A binder for this site on a plant ubiquitin-like domain-containing protein had to satisfy two kinds of chemistry at once. Charged and polar side chains lay among aromatic ones on short helices and loops, beside a largely hydrophobic stretch near the C-terminus. Covering the greasy parts could be favorable, but any polar group buried along the way would need a partner. All structures and binding changes here were computed predictions, not experimental observations.

Target sequence: MKVTVVSRSGRELVKGGLELNDSASVADLQEAIYKRTKKFYPSRQRLTLPLPPGSKDRPIVLNYKKSLKDYCDGNSDNITVVFKDLGPQVSYARFFSGSTWVL

Starting binder, an 82-residue minibinder: SKEEDERTKRELISKLKNLERYVKSKPPSVYKYLPFIRFRIAKVEEILKKGIDVDVRRLRFDVEGYISDVKNAVKKEEAANQ

Here is the predicted structure of the unmutated complex.
């Protein structure tokens, strides 16, 4: 399956997207982003589904344990994901799950 | 394998402890990072001691990336204090 990873401005984070196995999890996507960027390890990543322009709805945050196919429309073999860098995790008690802990 | 995963967890604890020593060797302005380093040491030690089932590859990426980020933050503060 092809995954297009964009910033909130719509610019591609990973040029040409990522090719992943059809059974790939969100965690597999996070690993692929880290390997391609050499910077954004899983705890720095916030991955969400795109919202329609002008939407005020809360975006759906991808769960690292779920399959990417769980977020696809129908039987599509491609998906677009919105990326936000959560920044260096140097002052956060965050661990593993994409969850945030406050000290 | 379970043995490889446990070795990886022990290796990550060692790397985090080395990071703690590195930060402690610096002026107090960077000691604000120490509680977060210690938190991660405690969490990986808990996982190892209790045999908690975790994605060890994802754990490694998170720990190694975190260590790099802390080292970079310390280096930036050192340069700013020249």
């Amino acid at each position: 399956m092809k995954v297009t990873v964009v910033s909130r401005s719509g610019r591609e984070l990973v040029k040409g997207g990522l090719e992943l196995n059809d059974s790939a999890s969100v965690a597999d996507l996070q690993e692929a982003i880290y390997k391609r960027t050499k910077k954004f390890y899983p705890s720095r990543q916030r991955l969400t589904l795109p919202l329609p322009p002008g939407s005020k709805d809360r975006p759906i945050v991808l769960n690292y344990k779920k399959s990417l196919k769980d977020y696809c429309d129908g039987n599509s073999d491609n998906i677009t994901v919105v990326f936000k860098d959560l920044g260096p995790q140097v002052s956060y008690a965050r661990f593993f799950s994409g969850s945030t802990w406050v000290l | 394998s379970k043995e490889e995963d446990e070795r990886t967890k022990r290796e990550l604890i060692s790397k985090l402890k080395n990071l703690e020593r590195y930060v402690k060797s610096k002026p107090p302005s960077v000691y604000k990072y120490l509680p977060f380093i210690r938190f991660r040491i405690a969490k990986v030690e808990e996982i190892l001691k209790k045999g908690i089932d975790v994605d060890v590859r994802r754990l490694r990426f998170d720990v190694e990336g975190y260590i790099s980020d802390v080292k970079n933050a310390v280096k930036k503060e050192e340069a700013a204090n020249q």

The binder initially met the target mainly through two helices. Helix 2 laid Y33, F36 and F39 against the target's C-terminal stretch, while helix 3 ran past target E31, Y34 and Y41 to R44. Each design below carried substitutions in the binder and was compared with the incumbent, the leading sequence at that point.

R40L+G65L was expected to be a much weaker binder than the start. Binder R40, in helix 2, had hydrogen-bonded to the backbone of target Q89, Y92 and R94, which a leucine side chain cannot do. G65, in helix 3, had only grazed target Y34 and Y41 and may have had little room to grow. The variant could not be placed reliably, so either change could have been responsible.

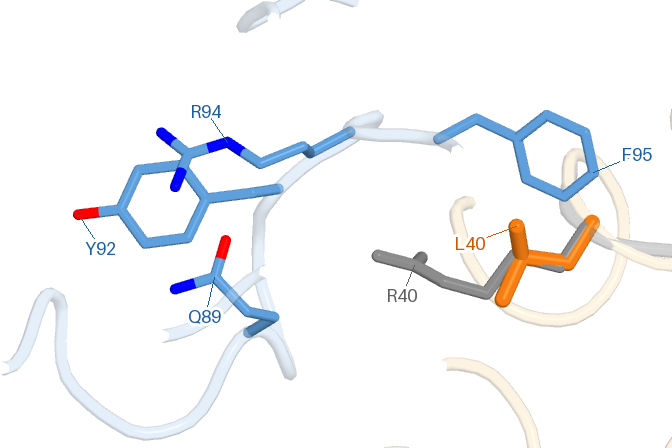
R40L, overlaid on the earlier pose near target Q89, Y92, R94 and F95, with the old side chain gray, the new one orange and target residues blue. Each close-up shows one of several predicted models, with close polar atoms joined by dashes; the text follows the consensus of the predictions, so the two can differ.

With D62N+V70I, predicted affinity was higher. Binder N62, in helix 3, kept the aspartate's contact with target P42 and its hydrogen bonds to the side chain and backbone of S43, and also reached W101. I70 rested on target V90 as the valine had, while binder L59 lost target F95 and F96. A neutral amide costs less to bury than a carboxylate, a plausible but unisolated source of the gain. This design became the incumbent.

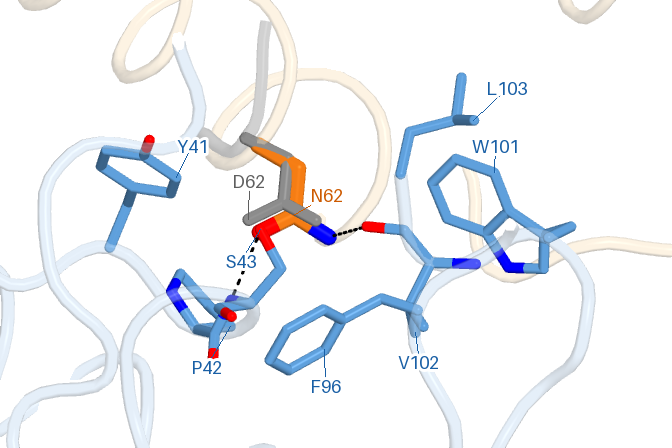
D62N with target P42, S43 and W101.

L59F+D69E was expected to be a weaker binder. In helix 3, F59 lost the leucine's faint touch on target W101. E69 preserved the aspartate's hydrogen bond to target Y41 and salt bridge to R44, and extended to V90 and the Q89 backbone. These added contacts did not explain the decline, and both substitutions were dropped.

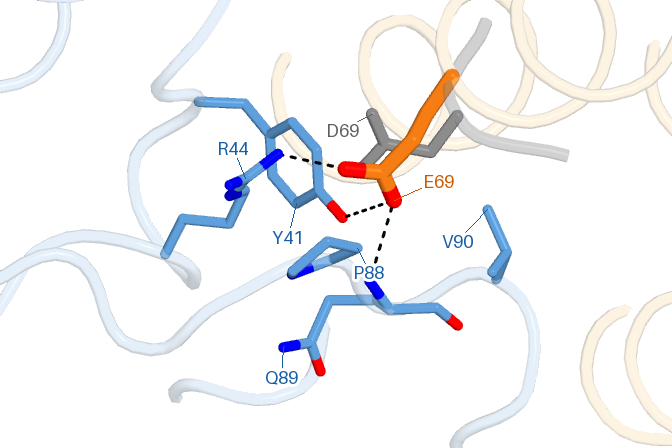
D69E with target Y41, R44, P88, Q89 and V90.

Predicted affinity was far lower for F36N+G65Y. Binder F36 had lain against target S91 and Y92, and asparagine offered a small polar group in place of that ring. Tyrosine put bulk where the glycine had skimmed target Y34 and Y41. No trustworthy pose emerged, leaving lost packing and crowding as possible causes.

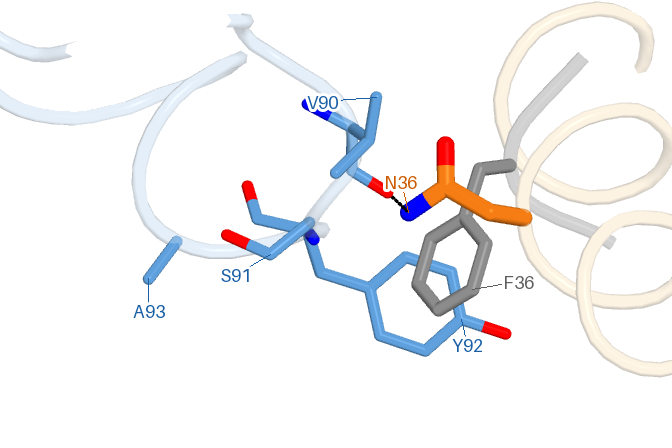
F36N with target V90, S91, Y92 and A93.

I47A+N62V was also expected to bind much more weakly, and its placement was uncertain. Binder I47, in helix 2, no longer had a stable target contact in the incumbent, though it may have supported the fold. Valine at 62 could not supply the side-chain hydrogen bonds to target S43, the more visible loss.

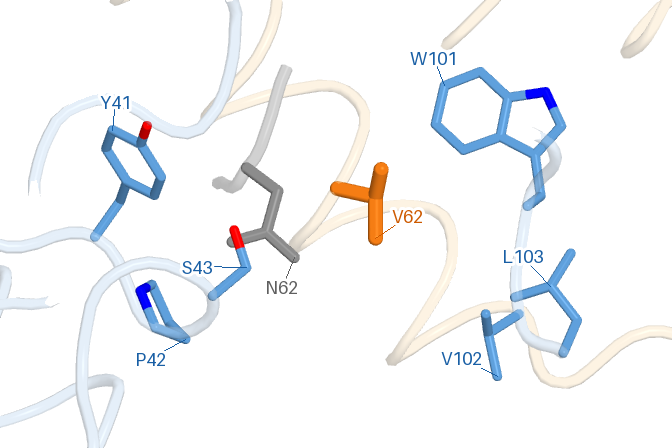
N62V with target P42, S43 and W101.

V54I+I70V left predicted affinity about the same. Binder loop position 54 made no lasting target contact with either residue, and position 70 touched target V90 with or without the extra carbon. This suggested that D62N had supplied most of the earlier gain. The incumbent stayed.

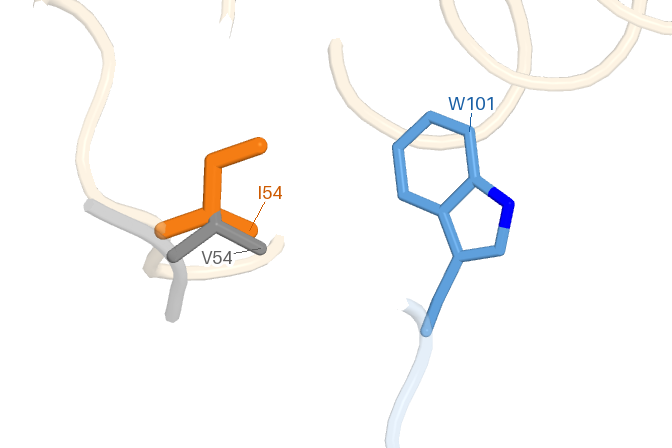
V54I with target W101.

For R40H+N62F, predicted affinity was much lower, and the model found no dependable arrangement. Histidine lacked the reach of binder R40, which had hydrogen-bonded to the target Q89 backbone. Phenylalanine brought a large nonpolar ring to the spot where N62 had bonded to target S43. Either could have disrupted the interface.

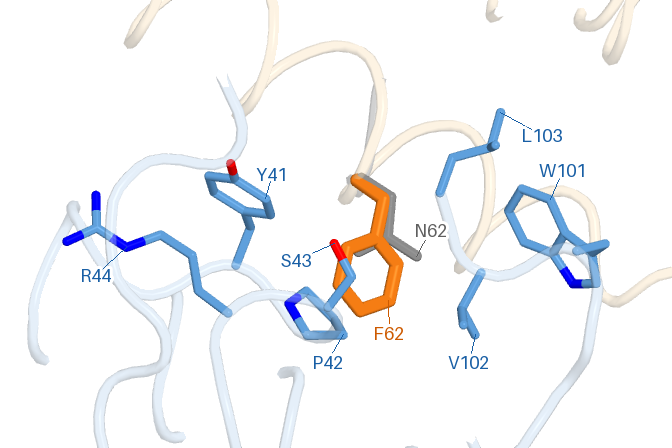
N62F, overlaid on the earlier pose near target Y41, P42, S43 and W101.

F36L+F61W+D69E was expected to be a weaker binder. Binder L36 touched target V90 and F95 instead of S91 and Y92. In helix 3, W61 kept the phenylalanine's contacts with target E31, Y34 and P42, adding K35 and a hydrogen bond to E31. E69 again reached target Q89 and V90. The loss may have arisen at 36, but the contacts did not settle it.

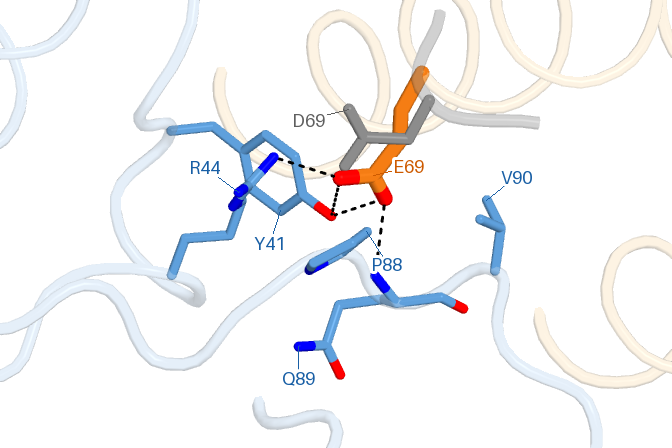
D69E with target Y41, R44, P88, Q89 and V90.

D55F+F61N+D69E showed essentially no change in predicted affinity. Binder F55 gave a previously unengaged loop position contacts with target A27, Y64 and K65. N61 hydrogen-bonded to target E31 and still touched Y34 and P42, while E69 behaved as before. Gains and losses may have cancelled, but a ring at 61 was evidently dispensable in this combination. Nothing was carried forward.

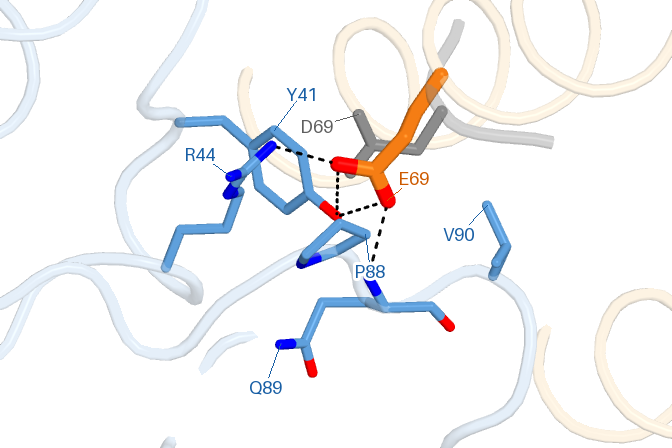
D69E beside target Y41, R44, P88, Q89 and V90.

V54F+D69Q was expected to be a far weaker binder. Binder V54 had made no regular target contact, whereas D69 had held target Y41, P88 and R44. Glutamine could still hydrogen-bond but had no charge for the R44 salt bridge. That was a reasonable suspect, although without a credible pose the bulk of F54 could not be excluded.

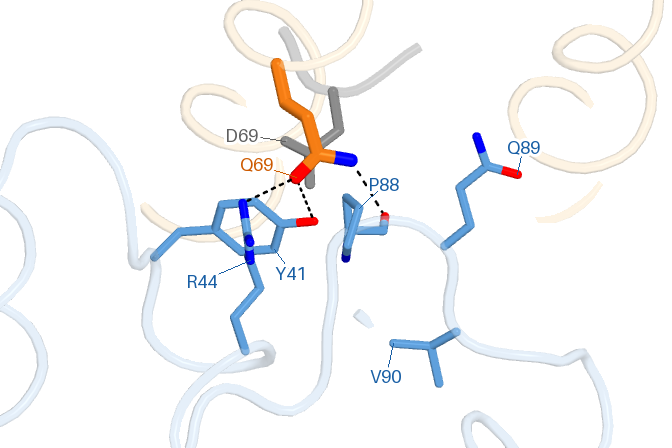
D69Q with target Y41, R44 and P88.

Predicted affinity fell steeply with R40I+V54A+N62L. Binder I40 lost the hydrogen bond to the target Q89 backbone and only brushed W101, and A54 stayed out of contact. L62, close to asparagine in size but nonpolar, scarcely met target S43. The binder shifted, and its F36 left target S91 and Y92, consistent with the loss of polar anchors that had set its position.

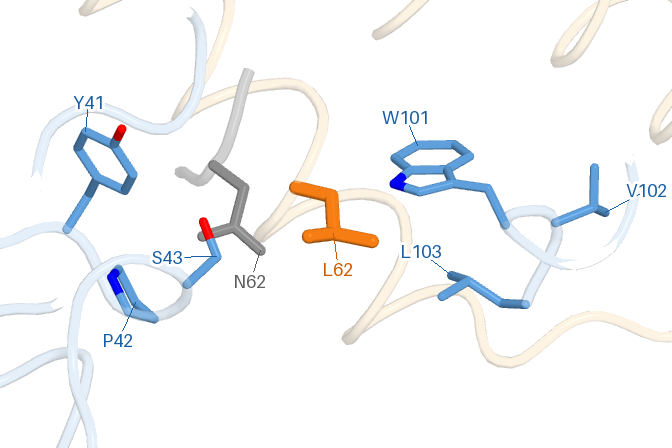
N62L with target P42, S43 and W101.

F61W+N62Y gave a much lower predicted affinity. Binder W61 covered the same target E31, Y34 and P42 as the phenylalanine. Y62 lay against target Y41 and gave up P42, W101 and the hydrogen bonds to S43. Its hydroxyl probably sat too far from the backbone to stand in for the short amide.

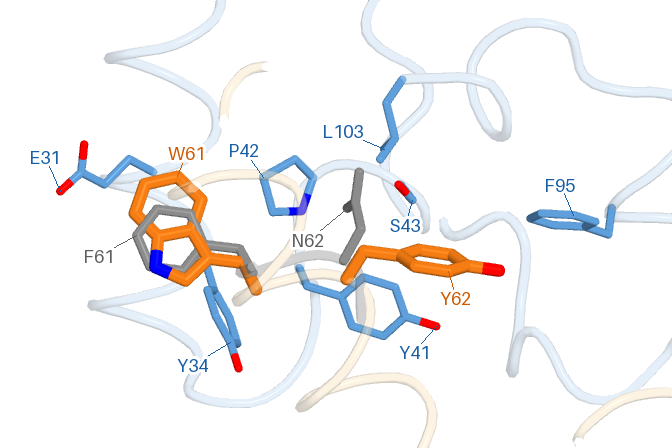
F61W and N62Y with target E31, Y34, Y41, P42 and S43.

R58H+R60K+Y66Q, all in helix 3, was expected to be a stronger binder. Binder H58 traded the arginine's hydrogen bond to target Q30 for one to the A27 backbone, and nestled against A27, Q30, P42 and Y64. Where Y66 had simply leaned on target Q89, Q66 bonded to its backbone and touched Y41 and V90. Position 60 remained unengaged, and binder R57 gained a salt bridge to target D28. Better-matched polar groups at 58 and 66 may have helped, but no substitution was isolated. All three entered the incumbent.

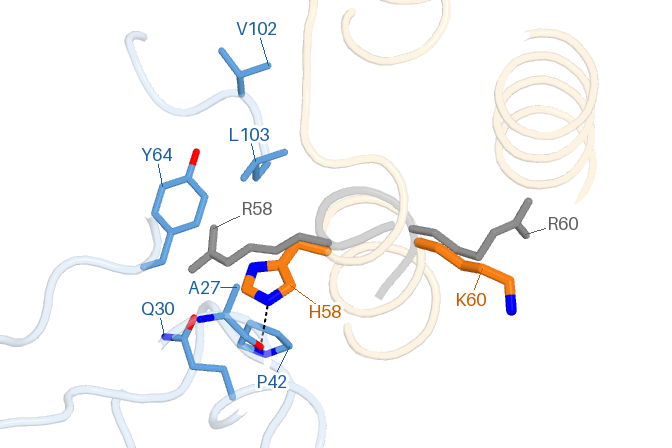
R58H and R60K with target A27, Q30, P42 and Y64.

Predicted affinity was much lower with F61L+N62P. Binder L61 retained target E31, Y34 and P42, but P62 lost the hydrogen bonds to target S43 and the L103 backbone. Proline also tends to distort helices, which might explain why binder H58 lost its bond to target A27 and its contact with Q30.

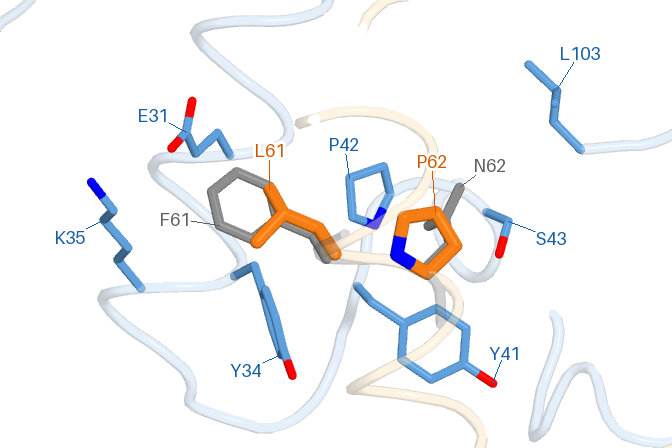
F61L and N62P with target E31, Y34, P42, S43 and L103.

L19F+D55N raised predicted affinity. Binder position 19, in helix 1, had no steady contact with the target before or after, and N55 only skirted target A27, where the aspartate had also brushed Y64 and L103. Binder Q66 moved its hydrogen bond from the backbone of target Q89 to the side chain, and H58 left target Y64. The contacts offered no clear explanation, though changed packing within the binder or removal of a charge might have contributed. Both substitutions were kept.

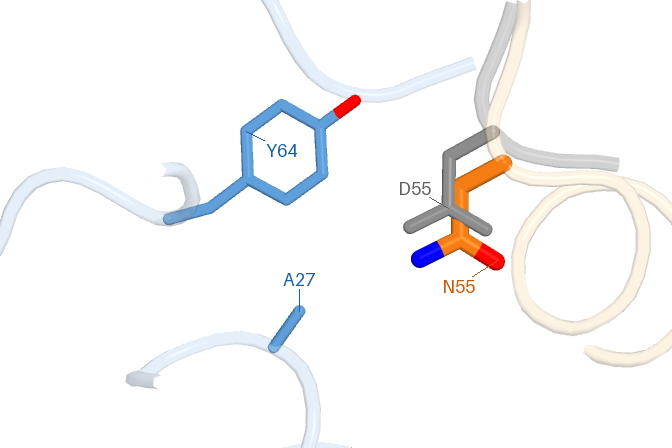
D55N with target A27 and Y64.

F36L+Q66F was expected to be a much weaker binder. Binder L36 still met target V90, S91 and F95 and added Y92, but F66 lost the Q89 hydrogen bond and made only glancing contact with Q89 and Y41. Binder F39 also lost target Y92 and F96, and R40 its bond to the L103 backbone. Both designs containing F36L had fared worse, so the blame could not be placed on 66 alone.

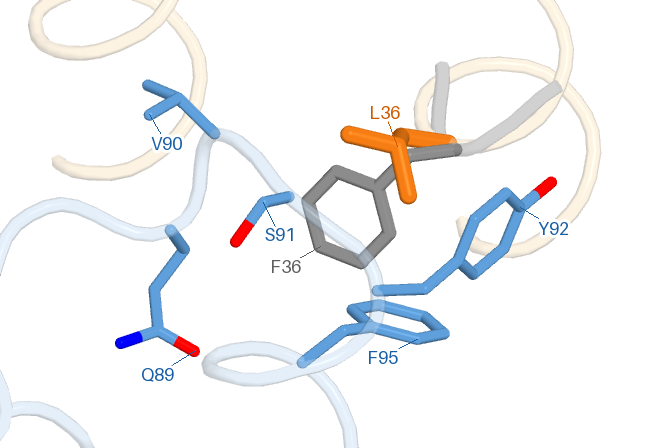
F36L with target V90, S91, Y92 and F95.

With N55I+R57D+I70V, predicted affinity hardly moved. Binder I55 gained contact with target Y64, and V70 kept V90. In helix 3, R57 had paired with target E31 while lying near the like-charged K35, and D57 was left beside the like-charged E31. The tolerated reversal suggested that this salt bridge was worth little overall, unless I55 compensated. The incumbent was retained.

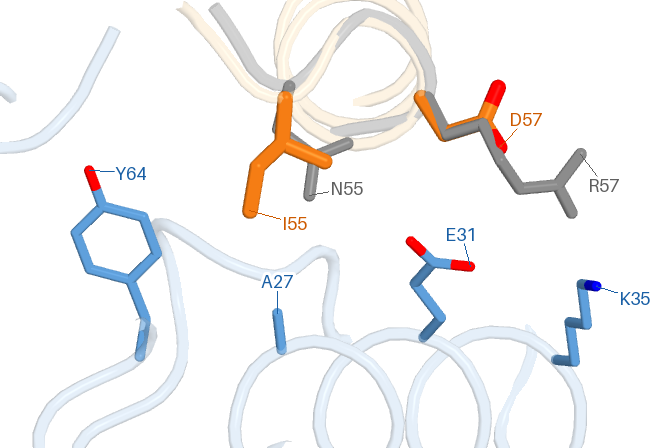
N55I and R57D with target A27, E31, K35 and Y64.

The best design overall carried L19F+D55N+R58H+R60K+D62N+Y66Q+V70I. Its interface was modelled with confidence, and its predicted affinity was far higher than that of the start.

Final binder: SKEEDERTKRELISKLKNFERYVKSKPPSVYKYLPFIRFRIAKVEEILKKGIDVNVRHLKFNVEGQISDIKNAVKKEEAANQ

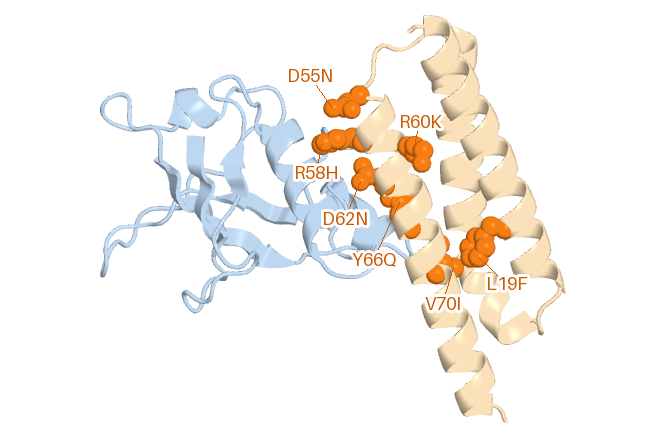
The final complex, with the target pale blue, the binder pale orange and side chains that differ from the start as orange spheres.

The predictions favored a binder with well-placed polar groups along helix 3, although every substitution was tested alongside others. The clearest preference was for a short hydrogen-bonding residue at binder position 62, preferably asparagine, facing target S43. Position 69 appeared to need an acid for target Y41 and R44, with no demonstrated advantage of glutamate over aspartate. Binder H58 near target A27 and Q66 near target Q89 were favored as part of one combination.

On helix 2, the predictions favored keeping R40 within reach of the target backbone and F36 against target V90, S91 and F95, with binder Y33 and F39 completing the hydrophobic cover. Binder F61 suited target Y34 and P42, though asparagine was tolerated in one design, and either valine or isoleucine served at 70. Positions 55 and 57 seemed permissive. The changes to avoid were those that accompanied large predicted losses: nonpolar, aromatic or proline residues at 62, bulk at G65, replacement of R40 or F36, phenylalanine at 66, and removal of the charge at 69.